# Mutating a nanobody against a Cytobacillus acetyltransferase

The starting design was a 122-residue nanobody, modelled against a GNAT-family acetyltransferase from Cytobacillus. Every structure and binding effect described here was predicted by computation, not measured.

Target sequence: MEEIGQAIIYQETYIVIKDKVTVAAFTLLSKQSEWDKHIWGSDISSRSLYIHRLAIIPTYMKKGIGRSILTWIQDNEIDKEYLKLDCVSDNIKLNNFYKYNDFELVGVTDGHSKYQKSIKKN

Starting nanobody: QVQLVESGGGLVQAGGSLRLSCAASGRTFSDYAMGWFRQAPGKERDIVAAISRSATTTYYADSVKGRFTISRDNAKNTVYLQMNSLKPEDTAVYYCNAISEYNGILIVRQSWGQGTQVTVSS

Modelled complex:
Amino acid sequence: MEEIGQAIIYQETYIVIKDKVTVAAFTLLSKQSEWDKHIWGSDISSRSLYIHRLAIIPTYMKKGIGRSILTWIQDNEIDKEYLKLDCVSDNIKLNNFYKYNDFELVGVTDGHSKYQKSIKKN
Amino acid sequence: QVQLVESGGGLVQAGGSLRLSCAASGRTFSDYAMGWFRQAPGKERDIVAAISRSATTTYYADSVKGRFTISRDNAKNTVYLQMNSLKPEDTAVYYCNAISEYNGILIVRQSWGQGTQVTVSS
Repeated sequence: MEEIGQAIIYQETYIVIKDKVTVAAFTLLSKQSEWDKHIWGSDISSRSLYIHRLAIIPTYMKKGIGRSILTWIQDNEIDKEYLKLDCVSDNIKLNNFYKYNDFELVGVTDGHSKYQKSIKKN
Repeated sequence: QVQLVESGGGLVQAGGSLRLSCAASGRTFSDYAMGWFRQAPGKERDIVAAISRSATTTYYADSVKGRFTISRDNAKNTVYLQMNSLKPEDTAVYYCNAISEYNGILIVRQSWGQGTQVTVSS
């Protein structure tokens, strides 16, 4: 059984290892980068966690690694209320991936689809 | 932000022992599971041992079981690796890091310390 929640370290890039191989990477920001401010507008409430550069190596796609990463973030985030990210609007696979993982498309800015998901658990 | 400093490495004869230390500054160590990793030249970093936040659960790679012991002192914000019966194949740079094991994947910060060199001569 997984230990009770663990605090997420912000402003960090994480690597994901399976079978002794690095199979994915992603970055978590607790404050908006200049890119985030451009895409989302300024977030004075500071209630969102921004996911950047989520990438999975091709040989490990469709093995649930992406979903496990997103679920890990949700299960271990204790302070933020929303997950936010963006991806290029015409990247069909990536847009479908986030929709499949219950992210809500909330708009398009500068050619990027904006997705959010509530972290609240009731 | 967590800053990690590894120490205790050195040159030792085969069959000898070393005790590595991993000190953290900044946030409290007790919020994180911790792992020791090693990297030989030209190889990936491999997990060697891990310990839960409360030190109630430990993991060891098969190659070190029975010879290495991981421990932690949360009051001192420090994690240790006692290495006994050292072999030339244990030669590597040793690193510590915060970790999570989740759904069969290992999630690790990409921010690493400088590590501590362990060299085992025959």

Residues are numbered sequentially along each chain, without an antibody numbering scheme.

The nanobody's CDR3 lay along a target strand, with L106, V108 and Q110 making backbone hydrogen bonds to target I17, I15 and T13. Between those rungs, I107 packed against target Y14, F26 and W72, and R109 formed a salt bridge with target E12. Binder S100 and Y102 faced the helix carrying W72, while CDR1 and CDR2 met the target's N-terminal loop. Each variant was made from the best design so far, called the parent.

## 1. A33S and I107P

The variant carrying A33S in CDR1 and I107P in CDR3 ranked far lower than the parent. It could not be docked with confidence. A33 had only grazed target Q6, whereas I107 had rested on target Y14, F26 and W72. Proline covers less of that aromatic surface and fits poorly in a strand, making it the likelier culprit, though the mutations were not separated.

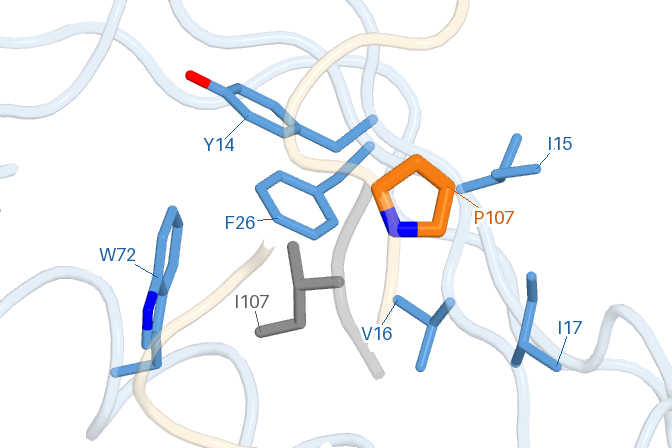
I107P near target Y14, F26 and W72, with the variant laid onto the parent's pose, the old side chain gray, the new one orange and target residues blue. Only one of the repeated predictions is pictured each time, with dashes for its possible hydrogen bonds; only those that persist from model to model count as bonds in the text.

## 2. Y32H and L106N

With Y32H in CDR1 and L106N in CDR3, the modelled interface deteriorated. Y32 had packed on target Q6, A7 and I9, but histidine only brushed target N76. N106 kept the backbone bond to target I17 and lost leucine's packing against it. New hydrogen bonds to target T71 and K18 apparently did not make up for the lost packing.

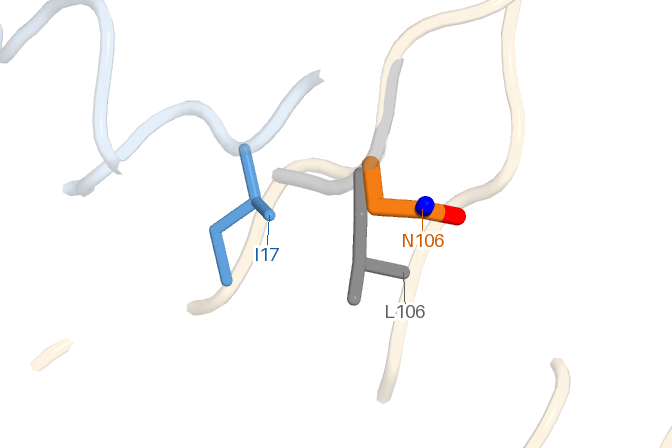
L106N beside target I17.

## 3. R109L and Q110E

The neighbouring CDR3 mutations R109L and Q110E were predicted to strengthen binding, and the variant became the parent. Leucine still packed on target I9, E12 and Y14, while E110 retained glutamine's contacts with target T13 and I15. The salt bridge from 109 and the hydrogen bond from S111, both to target E12, were lost, so neither seemed essential. Elsewhere, binder V2, R27 and D46 gained contacts with target E12, I9 and K20, respectively. Leucine plausibly suited the nonpolar surface of I9 and Y14, but either mutation could have contributed.

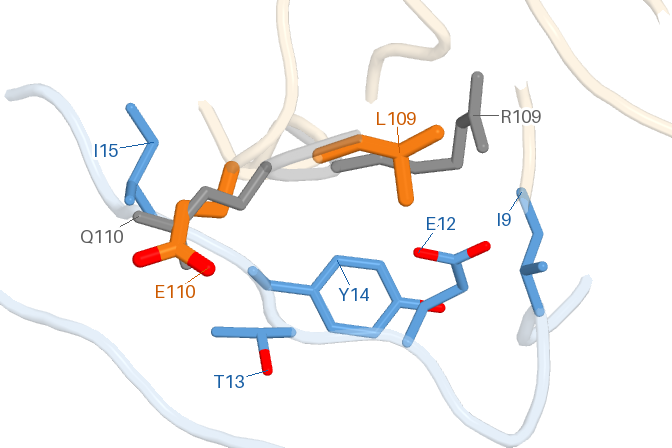
R109L and Q110E with target I9, E12, T13, Y14 and I15.

## 4. F29W and A33L

Introducing F29W and A33L into CDR1 was strongly disfavored by the calculation. Position 29 had no stable target contact before or after, and L33 lost alanine's light touch on target I4 and G5. The pose moved, pulling binder R27 and Y32 off target I9, although R27 found a salt bridge to target E12. The larger side chains may have disturbed the packing of CDR1 itself.

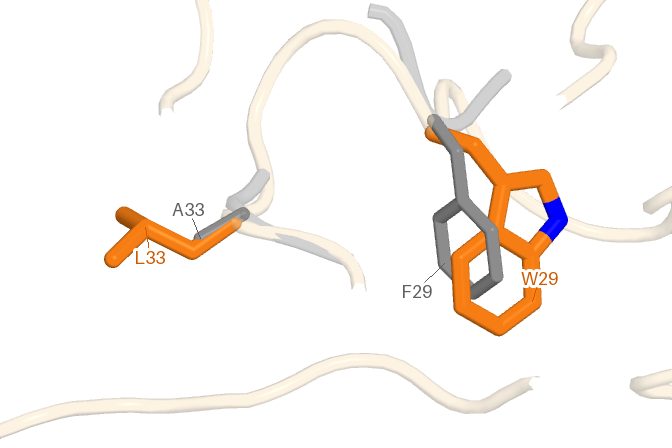
F29W and A33L, with the old binder laid onto the new pose and no target residue near enough to draw.

## 5. L106F and E110L

Pairing L106F with E110L in the CDR3 strand was expected to hurt binding. Both positions kept their backbone bonds, and L110 packed on target T13 and I15 as glutamate had. Only the bond from binder V2 to target E12 disappeared, so the contacts offered little explanation.

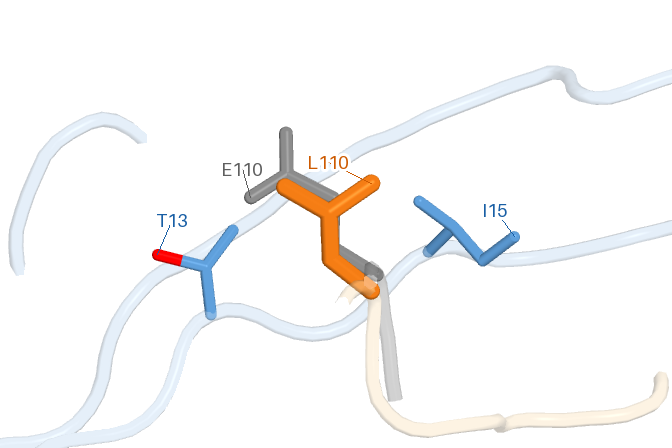
E110L against target T13 and I15.

## 6. E101M and I105L

The modelled interface improved with E101M and I105L, both in CDR3, and they were carried forward. E101 had offered only a backbone bond to target I4. Methionine kept it and added packing on target M1 and I4, while L105 covered target V16 and K18 as isoleucine had. Binder N103 also gained a hydrogen bond to target S68, and I107 reached target V16. Replacing a charge with a nonpolar side chain beside M1 and I4 was a plausible source of the gain, though untested alone.

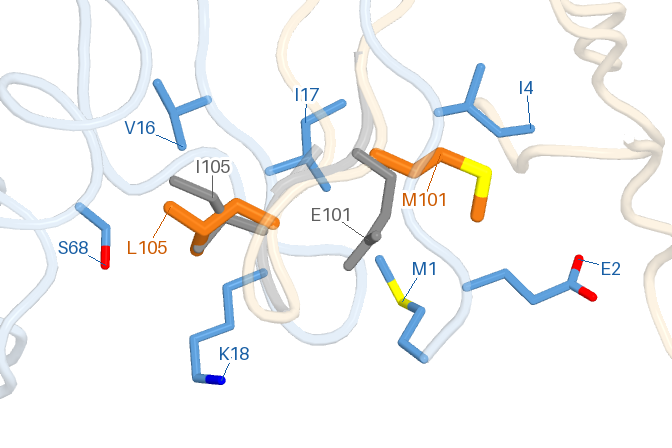
E101M and I105L with target M1, I4, V16 and K18.

## 7. Y59N and A98W

Y59N in CDR2 and A98W in CDR3 left the ranking about the same, and the parent was retained. Y59 had grazed target E2 and I4, and A98 had grazed target Q6 and I9. Neither replacement made a lasting contact. In a shifted pose, binder Y32 left target I9 and D46 left target K20, while R27 bonded to target E12 and Y14. Losses and gains may have cancelled.

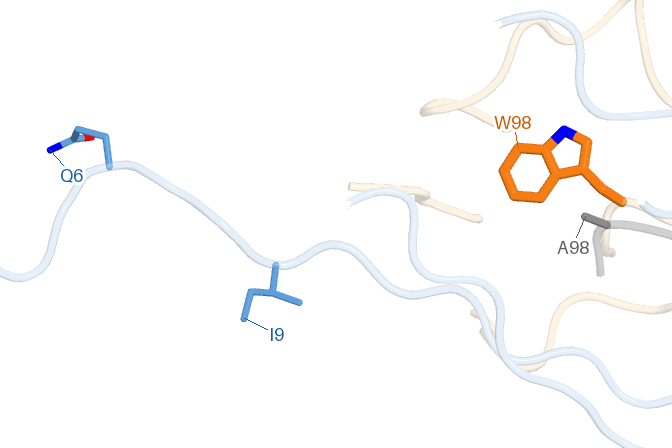
A98W near target Q6 and I9.

## 8. Y59R and S100R

Two arginines, Y59R in CDR2 and S100R in CDR3, were predicted to weaken binding sharply. R100 still packed on target W72 but lost serine's hydrogen bond to it. R59 had no persistent contact, and binder T57 came off target I4. Since losing Y59 had been tolerated in the previous variant, suspicion fell on the long, charged side chain at 100.

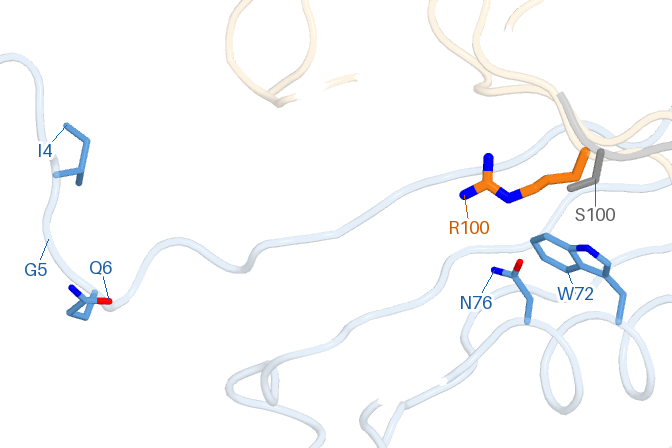
S100R among target I4, G5, Q6, W72 and N76.

## 9. Y102F and L106F

The calculation was essentially indifferent to Y102F with L106F in CDR3, so the parent stayed. F102 lost the hydrogen bond to target D75 and the contact with target E3, but its ring remained on target S68, T71 and W72. F106 kept its backbone bond and added packing on target M1 and I17. The tyrosine hydroxyl seemed dispensable, unless that added packing masked its loss.

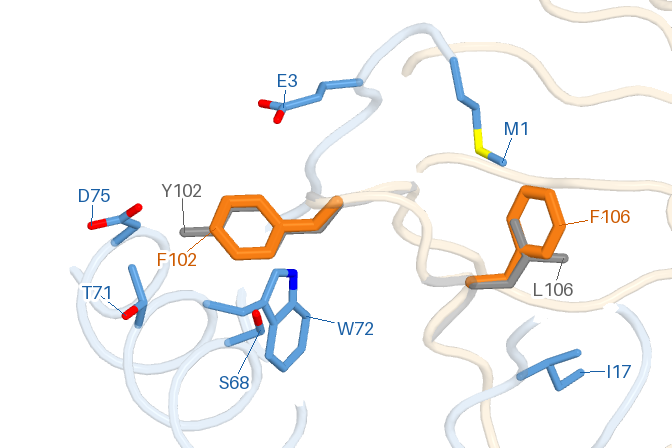
Y102F and L106F with target M1, I17, S68, T71, W72 and D75.

## 10. R53K and S100E

Combining R53K in CDR2 with S100E in CDR3 gave a variant that ranked far lower. K53 lost arginine's glancing contacts with target G5, Q6 and A7. E100, like R100 earlier, packed on target W72 without the hydrogen bond. The pose shifted, separating binder Y32 from target I9 and D46 from target K20. Both charges had now fared badly at 100, suggesting a problem of size or burial, though each came with a second mutation.

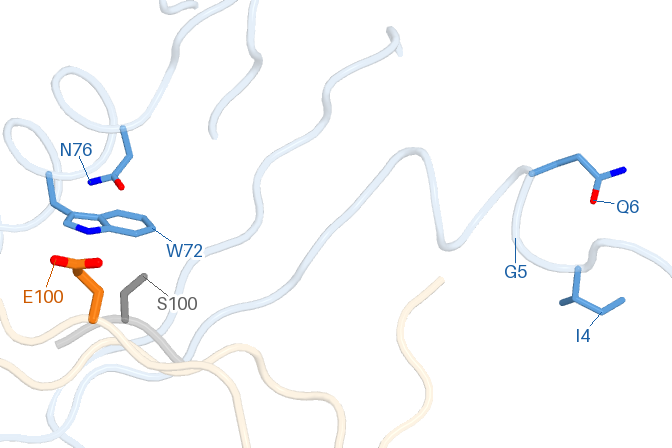
S100E near target I4, G5, Q6, W72 and N76.

## 11. Y102G and E110I

Y102G and E110I in CDR3 were together disfavored by the calculation. Glycine gave up all of tyrosine's contacts with the target helix, and neighbouring N103 lost its bond to target S68. I110 preserved the contacts with target T13 and I15. Removing the ring was the obvious explanation, but this was also the second variant with a hydrophobic residue at 110 to rank lower.

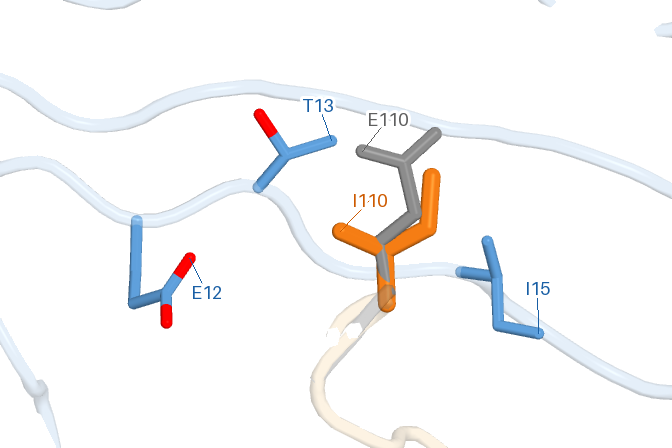
E110I beside target E12, T13 and I15.

## 12. T58H and M101I

No clear change in predicted binding followed T58H in CDR2 and M101I in CDR3, and neither was kept. H58 only skimmed the target's N-terminal loop, much like threonine. I101 retained the backbone bond to target I4 and the packing on M1 and I4, and added target E3. Position 101 thus appeared to accept differently shaped nonpolar side chains.

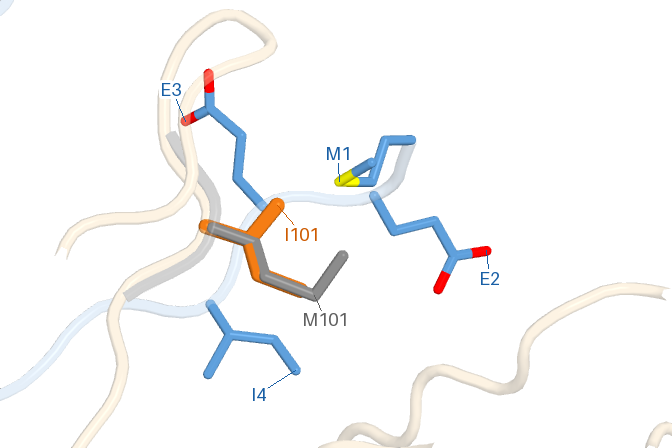
M101I with target M1, E2, E3 and I4.

## 13. A50V and S100N

The modelled interface deteriorated with A50V in CDR2 and S100N in CDR3. Asparagine maintained the packing and hydrogen bond with target W72 and also bonded to target Q6. However, V50 lost alanine's faint contact with target I4, and binder T57 slipped off that residue. The smaller penalty than with arginine or glutamate fitted a preference for a compact, neutral residue at 100, although A50V could have borne the cost.

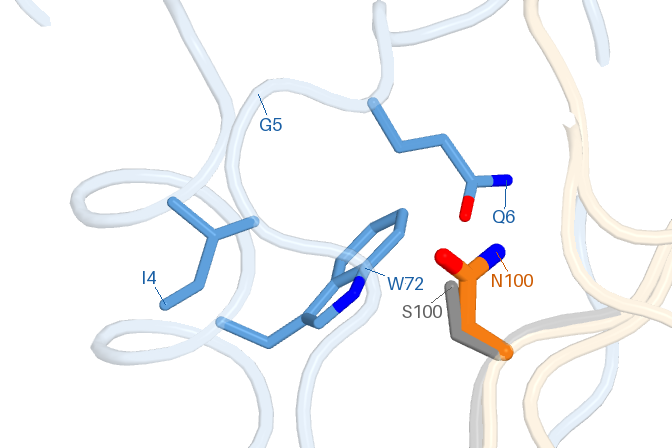
N100, from the S100N mutation, among target I4, G5, Q6 and W72.

## 14. A33G and I99L

A33G in CDR1 with I99L in CDR3 ranked higher and became the new parent. Both positions only grazed the target around I4 and Q6, before and after. The changes lay elsewhere: binder V2 packed on target I9 and regained its bond to E12, Y32 packed on target Q6, and T57 left target I4. The mutations may have let the binder settle differently against the N-terminal loop, but their own contacts did not explain the gain.

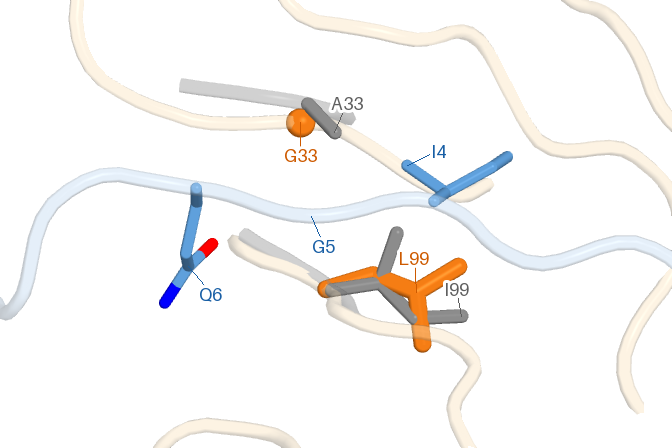
A33G and I99L beside target I4, G5 and Q6.

## 15. G104E and L106P

G104E and L106P in CDR3 were expected to hurt binding badly. E104 lost glycine's slight contacts with target M1, I17 and K18, while P106 kept a backbone bond to target I17 and packed against it. Farther away, binder V2, D31 and Y32 lost contacts with target E12, A7 and Q6. Replacing a flexible glycine and adding a rigid proline may have strained CDR3.

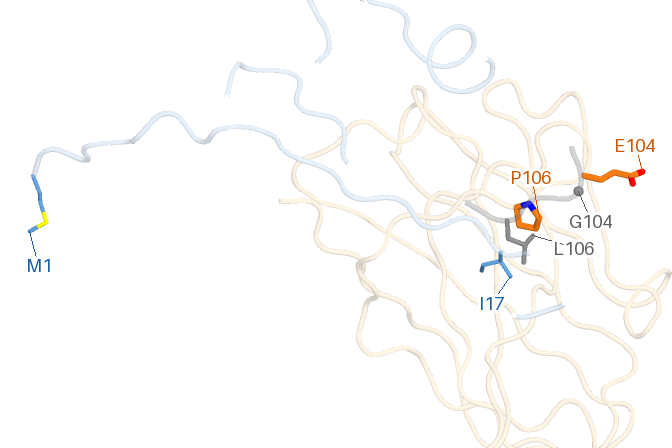
G104E and L106P near target M1 and I17.

## What the predictions favor

The best design was variant 14, carrying A33G, I99L, E101M, I105L, R109L and Q110E. It ranked far higher than the start, with a confidently modelled interface.

Final nanobody: QVQLVESGGGLVQAGGSLRLSCAASGRTFSDYGMGWFRQAPGKERDIVAAISRSATTTYYADSVKGRFTISRDNAKNTVYLQMNSLKPEDTAVYYCNALSMYNGLLIVLESWGQGTQVTVSS

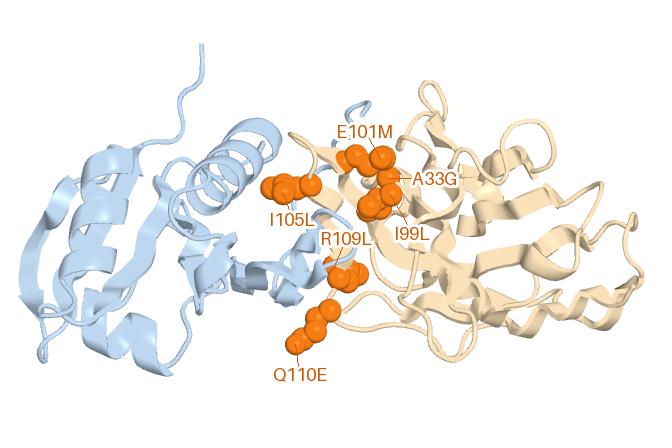
The final complex, with the target pale blue, the binder pale orange and side chains that differ from the start shown as orange spheres.

The predictions favored a CDR3 strand paired through binder positions 106, 108 and 110 with target I17, I15 and T13. Nonpolar side chains supported it: isoleucine at 107 on target Y14, F26 and W72, leucine at 105 and 109, and methionine or isoleucine at 101 against target M1 and I4. The target helix was best met by an aromatic ring at 102 and a small serine at 100. At the edges, binder Y32 lay on target Q6 and I9, and framework D46 paired with target K20.

Because mutations came in pairs, the warnings are inferences. The calculations argued against proline in the CDR3 strand, long charged residues at 100, removal of the ring at 102, extra bulk at CDR1 positions 29 and 33, and hydrophobic replacements for E110.